# Mutating a minibinder against a PA2169 family four-helix-bundle protein

The target was a PA2169 family four-helix-bundle protein from Haliscomenobacter sp.

Target sequence: MRQKLNWVDALNELIRINYDRVSEYEKAIQDVEHEDERLVTLFNHHASMSRLNVHGLRQLIFSFEGEPIMDPVIRGKLLRVWMDFKASLFGKDRKLVLTSLESKELKVQQAYDDALAQHHDFPYRIRLELLKQRQLLRNALISILDTSMMHAAAEEMINH

Starting binder, the first reference: MTYTEAEIRRIARELKAEVDREVPPDDPHKKEAFVDYAQEWLERNITTEQEVAWLQRAVAALL

Predicted complex (target, then binder):
């Protein structure tokens, strides 16, 4: 019984992280939407990926008769308010937005790595779902890094 | 759990001290790192608009 409670807690932490990721990408879209339609499309894709991840994690929790956390709408709003504050201090140009997202994607990767490393007793169903989600999120991190490099290269050509 | 303004101010000072220990004083991104440390704390602890406003004020005062 305590073992299932530990699994539900671990999955709910990953759900929270994916909801935060949705909020972060929604803020990033707002920051670039008048400037870069391709980034808007990319960021919407990454937010949708986290919504699907939440769905998969909720289904696992239900299968163990656990209770998944509710969508933290208030928390998402508070996170976006904080990100507006950060933008007021440091700016919100495309380079800063992409750099911030890279950092956040690395933390999401670490959260999945930690869950898998700390819960060797996860049933097969949980382990396979987390491995699938981690790979999709790794592909998303690579996409952000590639986009950041393409924007840096393009700006150097223009300024040179 | 909810926090008082005094507790939030103390937490901001503790986060600043942690950044000062971990990030060199000449790092051009040190102020942003402090704000990011505060965001990580917020992600795990803050539940009200008032607490966010207090944290914003406390962090701004320490930049």

All structures and binding outcomes here were computed predictions, not experimental measurements.

## Around the target's Trp82 and Phe90

The first mutant combined Q39V and Q56A, and its predicted interaction with the target suffered badly. Binder Gln39, in helix 2, had rested against target Trp82, while Gln56, in helix 3, touched both Trp82 and Phe85. The mutant could not be placed reliably. Shortening both side chains may have uncovered these aromatic rings, but neither mutation could be blamed individually.

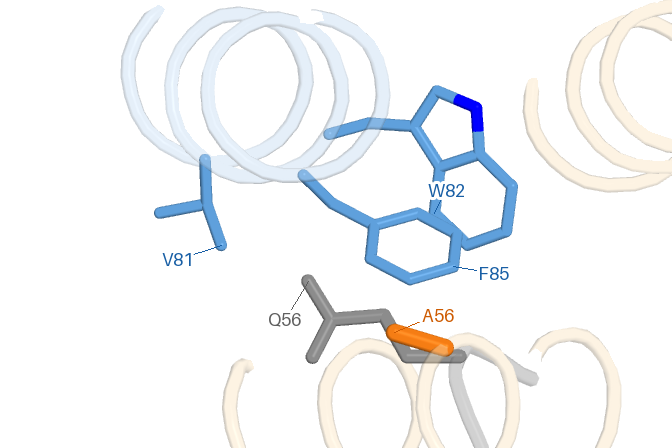
Q56A beside target Val81, Trp82 and Phe85, with the old side chain in gray, the new one in orange and target residues in blue. Dashes in these pictures mark polar contacts in a single prediction; the discussion ignores those that don't recur across predictions.

K31D left predicted engagement of the target about the same. Lysine and aspartate both leaned on target Phe90 from helix 2, so the sign of the charge seemed unimportant here.

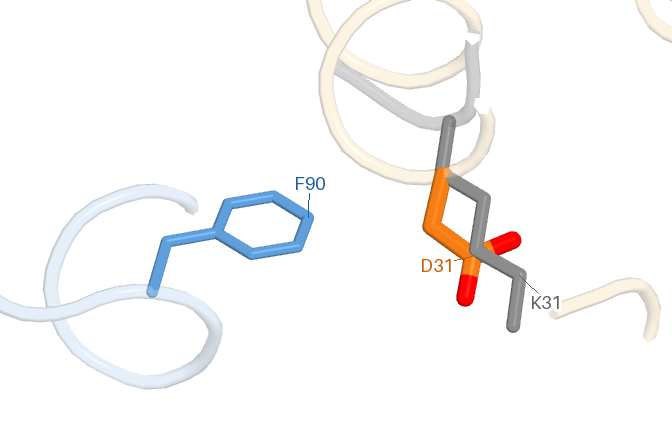
K31D beside target Phe90.

The binding prediction for L63M was essentially no change. The binder's C-terminal leucine had touched target Leu89. Methionine kept that contact and reached Phe90 too, without evident benefit.

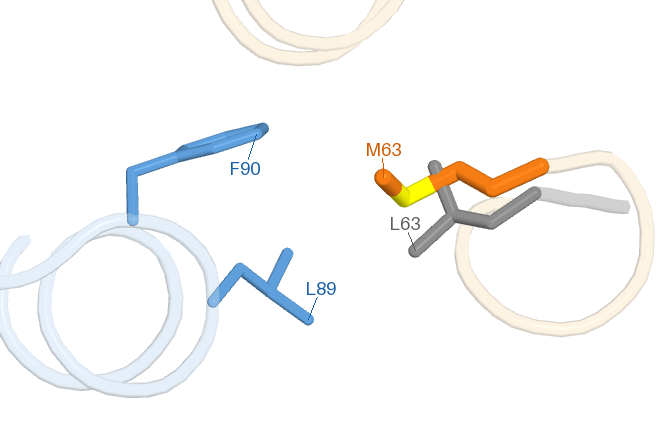
L63M beside target Leu89 and Phe90.

L55E was a much weaker predicted binder than the reference. Leu55, in helix 3, had lain against target Trp82, and with glutamate no dependable complex emerged. Burying a charge against a largely nonpolar ring was probably costly.

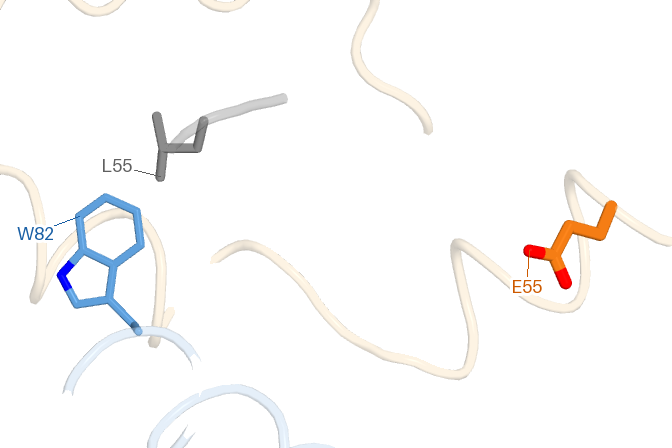
L55E, overlaid on the reference pose, beside target Trp82.

With E32R and L55R together, the modelled interaction suffered heavily, and the binding position was again uncertain. Binder Glu32, in helix 2, had touched target Phe90 and formed a salt bridge with Lys86, which arginine could repel. The mutations were not separated, but a second large loss with a charge at binder position 55 suggested that it needed a hydrophobic side chain.

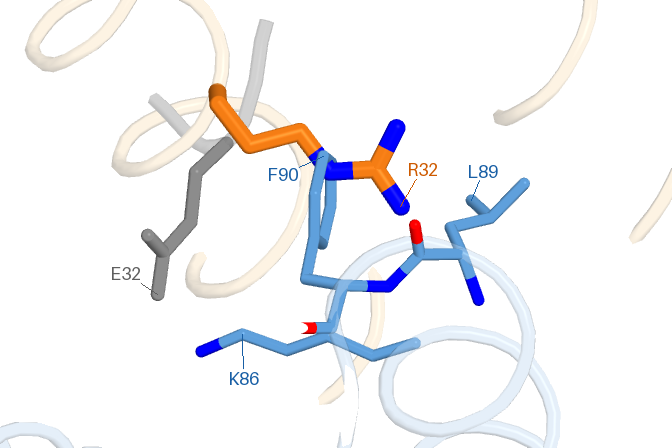
E32R, overlaid on the reference pose, beside target Lys86, Leu89 and Phe90.

## Helix 3, its flanking loops and the target's Lys86

E49R made little difference to predicted engagement. Arginine sat against target Leu78 from helix 3, as glutamate had, a contact that apparently did not depend on charge.

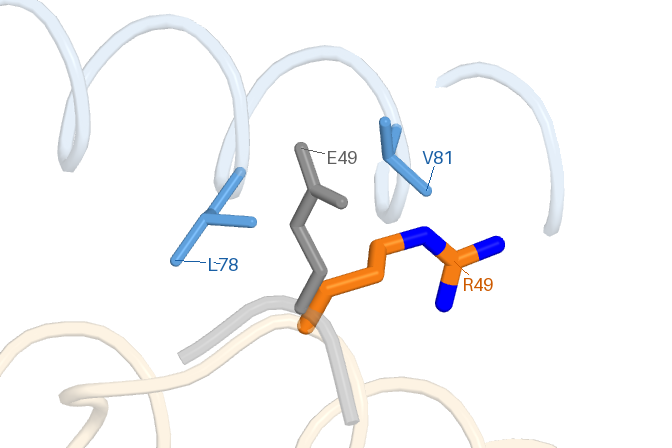
E49R beside target Leu78 and Val81.

For T47A with L63A, the computed verdict on binding was no change. Binder Thr47, in the loop before helix 3, had only grazed target Leu78, while Leu63 had touched Leu89. Neither alanine held a consistent contact, so both original contacts looked dispensable.

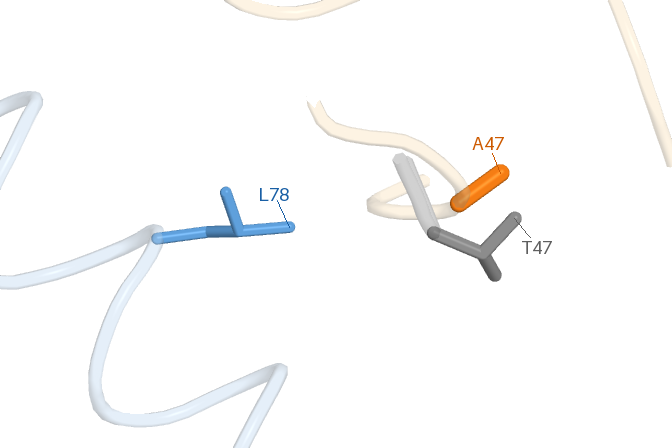
T47A beside target Leu78.

The D36N and A60S mutant was predicted to bind about as well as the reference. In helix 2, Asp36's salt bridge with target Lys86 became a hydrogen bond from asparagine. Binder Glu32 also lost its bridge to that lysine, while Gln39 gained a hydrogen bond to it, perhaps compensating. In helix 3, Ser60 only brushed target Phe85, where alanine had made firmer contact.

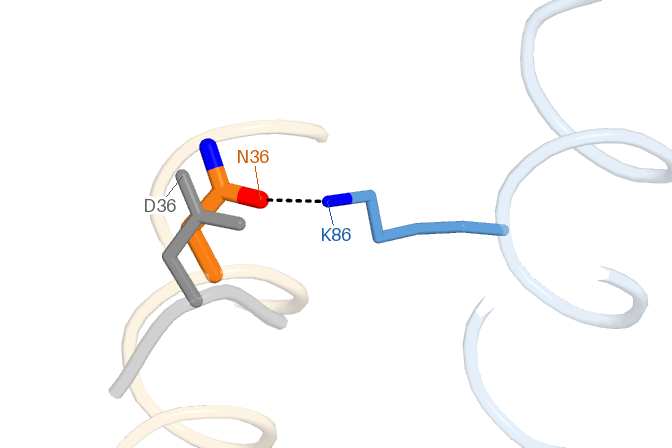
D36N beside target Lys86.

With L63K, the predicted interaction suffered, and no trustworthy placement was found. Since alanine had been tolerated, losing leucine's contact with target Leu89 was an unlikely explanation. More plausibly, a positive charge was unwelcome beside that hydrophobic patch.

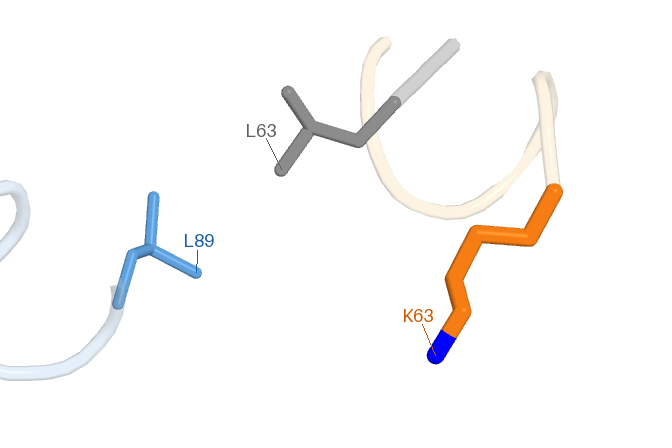
L63K, overlaid on the reference pose, beside target Leu89.

T48W had no appreciable effect on modelled engagement. From the binder loop before helix 3, tryptophan only skimmed target Leu78, just as threonine had. The extra bulk found no real use at the interface.

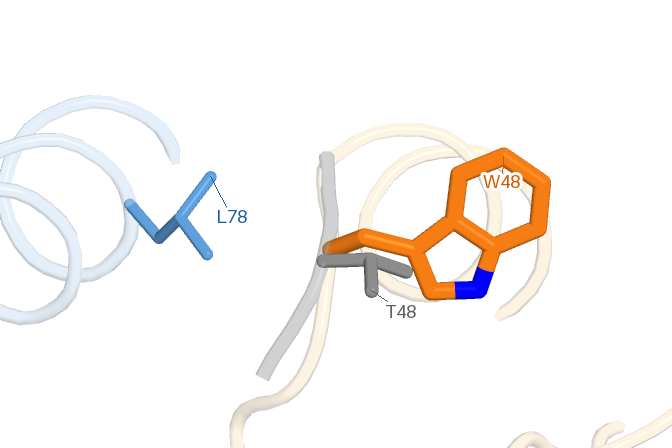
T48W beside target Leu78.

## The target-facing side of helix 2

The binding prediction for E32Y with E40D was a gain, and this mutant became the reference. Binder Tyr32 gave up the salt bridge with target Lys86 but stayed against Lys86 and Phe90, where an aromatic ring could plausibly bury more surface. Asp40 preserved glutamate's salt bridge with target Lys107, and binder Gln39 gained hydrogen bonds to target Glu24 and Lys86. The credit belonged to the pair, as neither mutation was tested alone.

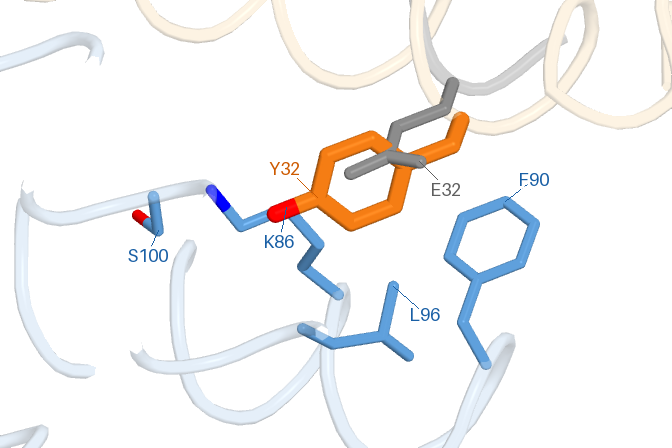
E32Y beside target Lys86, Phe90, Leu96 and Ser100.

K31P was predicted to be about as effective a binder as this reference. Proline retained the contact with target Phe90. Although it often disrupts helices, it was probably tolerated because it sat near the start of helix 2.

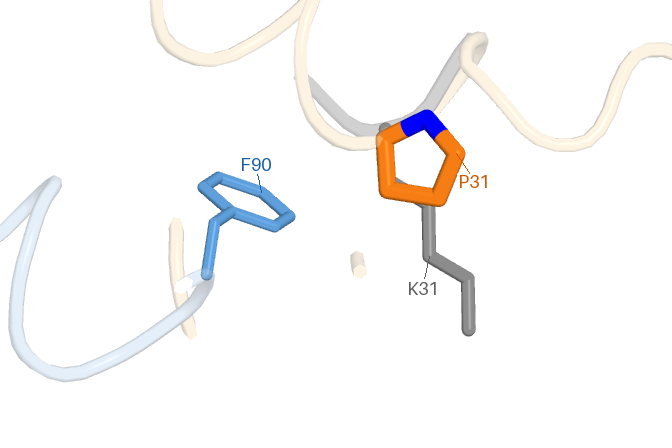
K31P beside target Phe90.

With E43K, the predicted interaction benefited greatly, and the mutation was carried forward into a new reference. Binder Glu43 had formed a salt bridge with target Lys104, but also sat close to the negatively charged Asp20 and Glu24. Lysine rested against both acids and formed a salt bridge with Glu24. It kept the contact with target Leu79 and a backbone hydrogen bond to Arg75, while losing the Lys104 bridge and a backbone hydrogen bond to Arg16.

Turning repulsion into attraction was the likeliest source of the gain. The other end of the helix also made new contacts: binder His29, in the preceding loop, met target Leu96, and Tyr32 touched Ser100 and hydrogen-bonded to Leu96's backbone.

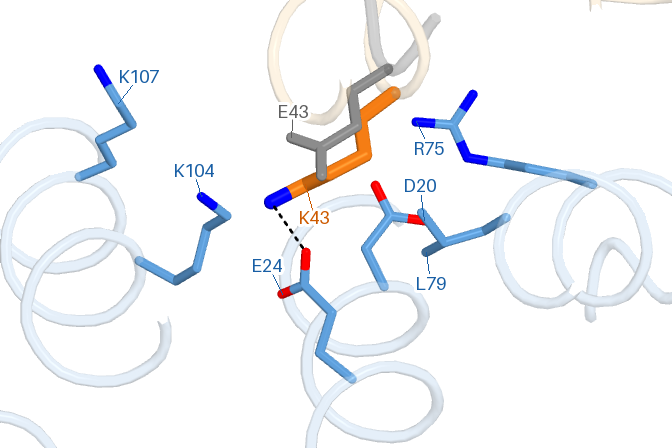
E43K beside target Asp20, Glu24, Arg75, Leu79, Lys104 and Lys107.

## The target's nonpolar stretch from Leu78 to Leu89

E49D with A60L left predicted engagement roughly where it was. The shorter Asp49 hardly reached target Leu78, whereas Leu60 settled against Phe85 and Leu89, improving on alanine's glancing contact with Phe85. The effects may have cancelled, although both binder positions had tolerated earlier substitutions.

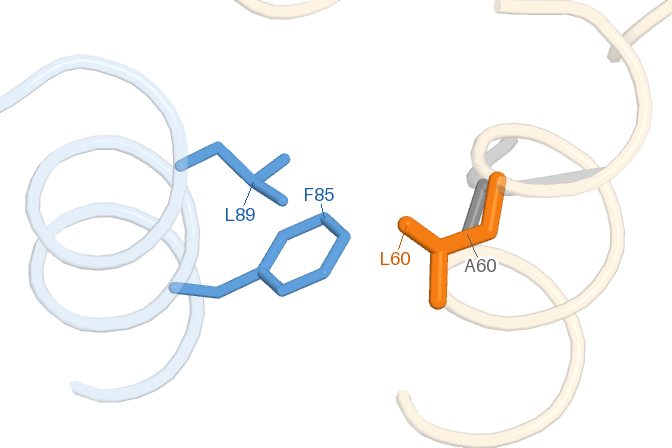
A60L beside target Phe85 and Leu89.

The computed verdict on L42E with V52A was a large loss of binding. Binder Leu42, in helix 2, had nestled against target Leu79 and Trp82. Glutamate touched Leu78 and Trp82 instead and hydrogen-bonded to the latter, while Ala52 in helix 3 kept little of valine's contact with Leu78.

Elsewhere, binder Asp36 switched its salt bridge from target Lys86 to Lys27, and Tyr32 lost its bond to Leu96's backbone. A charge in a greasy patch and thinner packing could each have contributed to this shift.

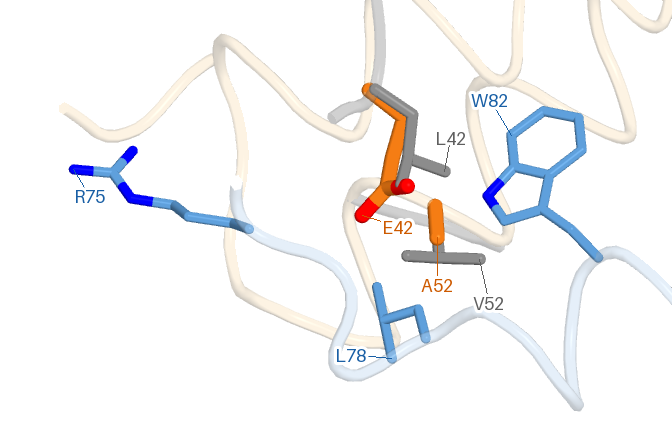
L42E and V52A beside target Arg75, Leu78 and Trp82, with the old binder overlaid on the new pose.

V52W was a weaker predicted binder than the reference. Tryptophan kept valine's contact with target Leu78, hydrogen-bonded to its backbone and reached Leu79, while binder Val59 and Ala60 came against target Phe85. These added contacts did not explain the loss, though the large ring may have fitted awkwardly.

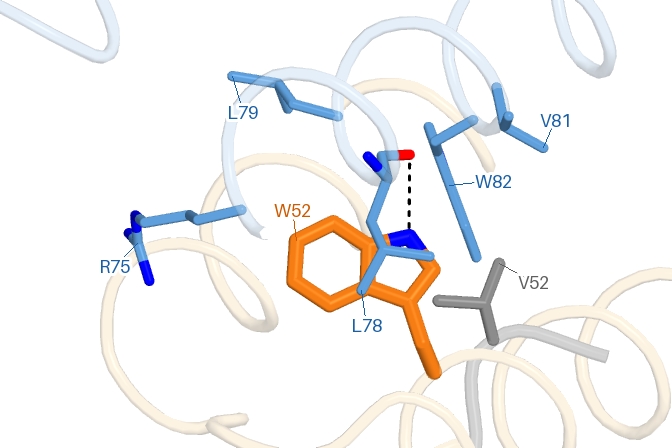
V52W beside target Arg75, Leu78, Leu79, Val81 and Trp82.

## Binder positions 32 and 39

With Y32F and Q39M, the modelled interaction suffered. Binder Phe32 kept tyrosine's packing but, lacking the hydroxyl, lost the hydrogen bond to target Leu96's backbone. Met39 still touched target Trp82, Met83 and Lys104, but could not reproduce glutamine's hydrogen bonds to Glu24 and Lys86. Binder Asp36 also lost its bond to target Ser100. The missing polar contacts were a plausible cause, though each mutation's share was unknown.

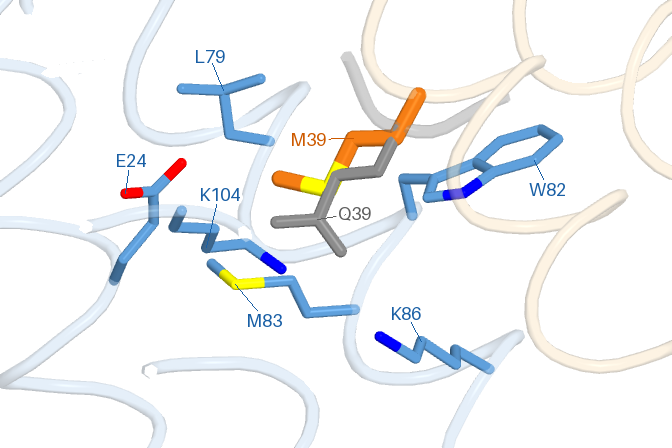
Q39M beside target Glu24, Leu79, Trp82, Met83, Lys86 and Lys104.

The outcome of Q39D was a loss in predicted engagement. Aspartate formed salt bridges with target Lys86 and Lys104 and a hydrogen bond to Trp82. However, it brought a negative charge close to Glu24 and gave up glutamine's packing against Leu79, Trp82 and Met83. Binder Tyr32 lost its backbone bond to target Leu96 as well. A neutral amide, able to both donate and accept hydrogen bonds, seemed better suited to these mixed charges.

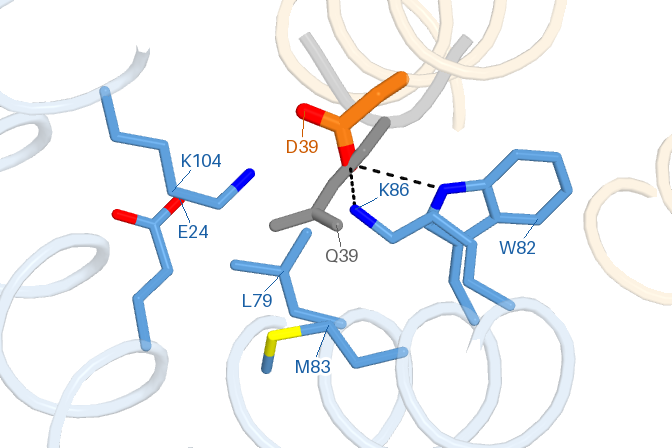
Q39D beside target Glu24, Leu79, Trp82, Met83, Lys86 and Lys104.

The binding prediction for Y32V with T47V was a loss. Binder Val32 touched only target Phe90, giving up tyrosine's contacts with Lys86, Leu96 and Ser100, and binder His29 and Asp36 lost their hold on Leu96 and Ser100, respectively. Val47 grazed target Leu78 much as threonine had. Position 32 was therefore the likelier cause, though it was not isolated.

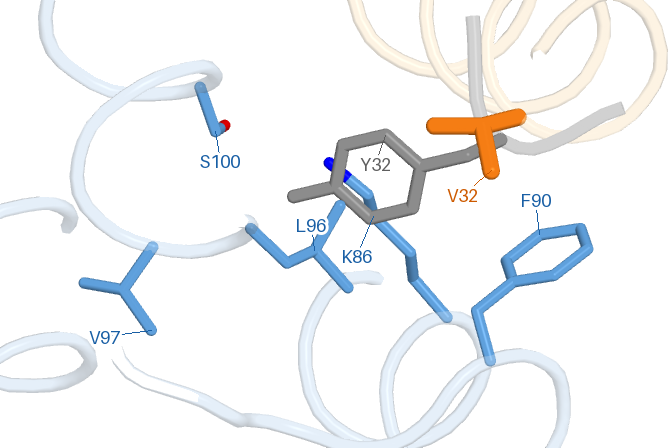
Y32V beside target Lys86, Phe90, Leu96, Val97 and Ser100.

## What this target wants from a binder

The best design carried E32Y, E40D and E43K. It was predicted to bind far better than the starting binder, with a confidently modelled interface.

Final sequence: MTYTEAEIRRIARELKAEVDREVPPDDPHKKYAFVDYAQDWLKRNITTEQEVAWLQRAVAALL

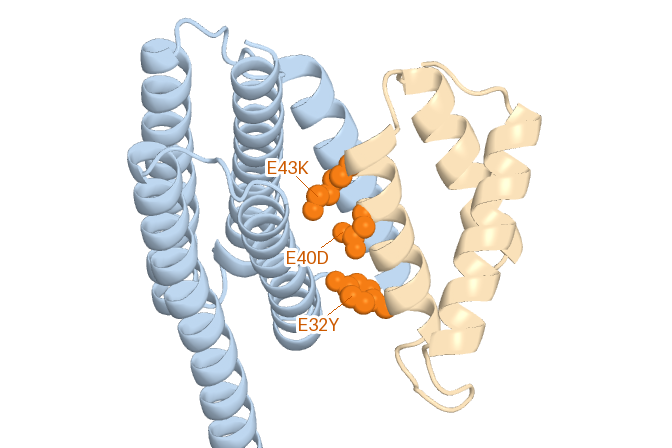
The whole final complex, with the target in pale blue, the binder in pale orange and side chains that differ from the start as orange spheres.

The predictions favored a largely hydrophobic center around target Trp82, supplied by binder Val35, Ala38, Leu42, Leu55 and Val59 alongside Gln56, with a medium-sized Val52 against target Leu78. Of these, position 55 gave the clearest evidence for a nonpolar side chain.

Along helix 2, they favored side chains matched to their polar neighbors. Lysine at binder position 43, facing target Asp20 and Glu24, gave the clearest single gain. Glutamine at 39 linked target Glu24 and Lys86, and tyrosine at 32 combined packing on Phe90 with a hydrogen bond to Leu96's backbone. Aspartates at binder positions 36 and 40 paired with the target's lysines, though their individual importance was not established. Binder positions 31, 47, 48, 49 and 60 looked permissive.

The predictions argued against a charge at binder position 55 and probably 42, an acid at 39 or 43, tryptophan at 52 and lysine at 63. Extra contacts alone did not improve predicted binding, and several weaker mutants had gained new ones.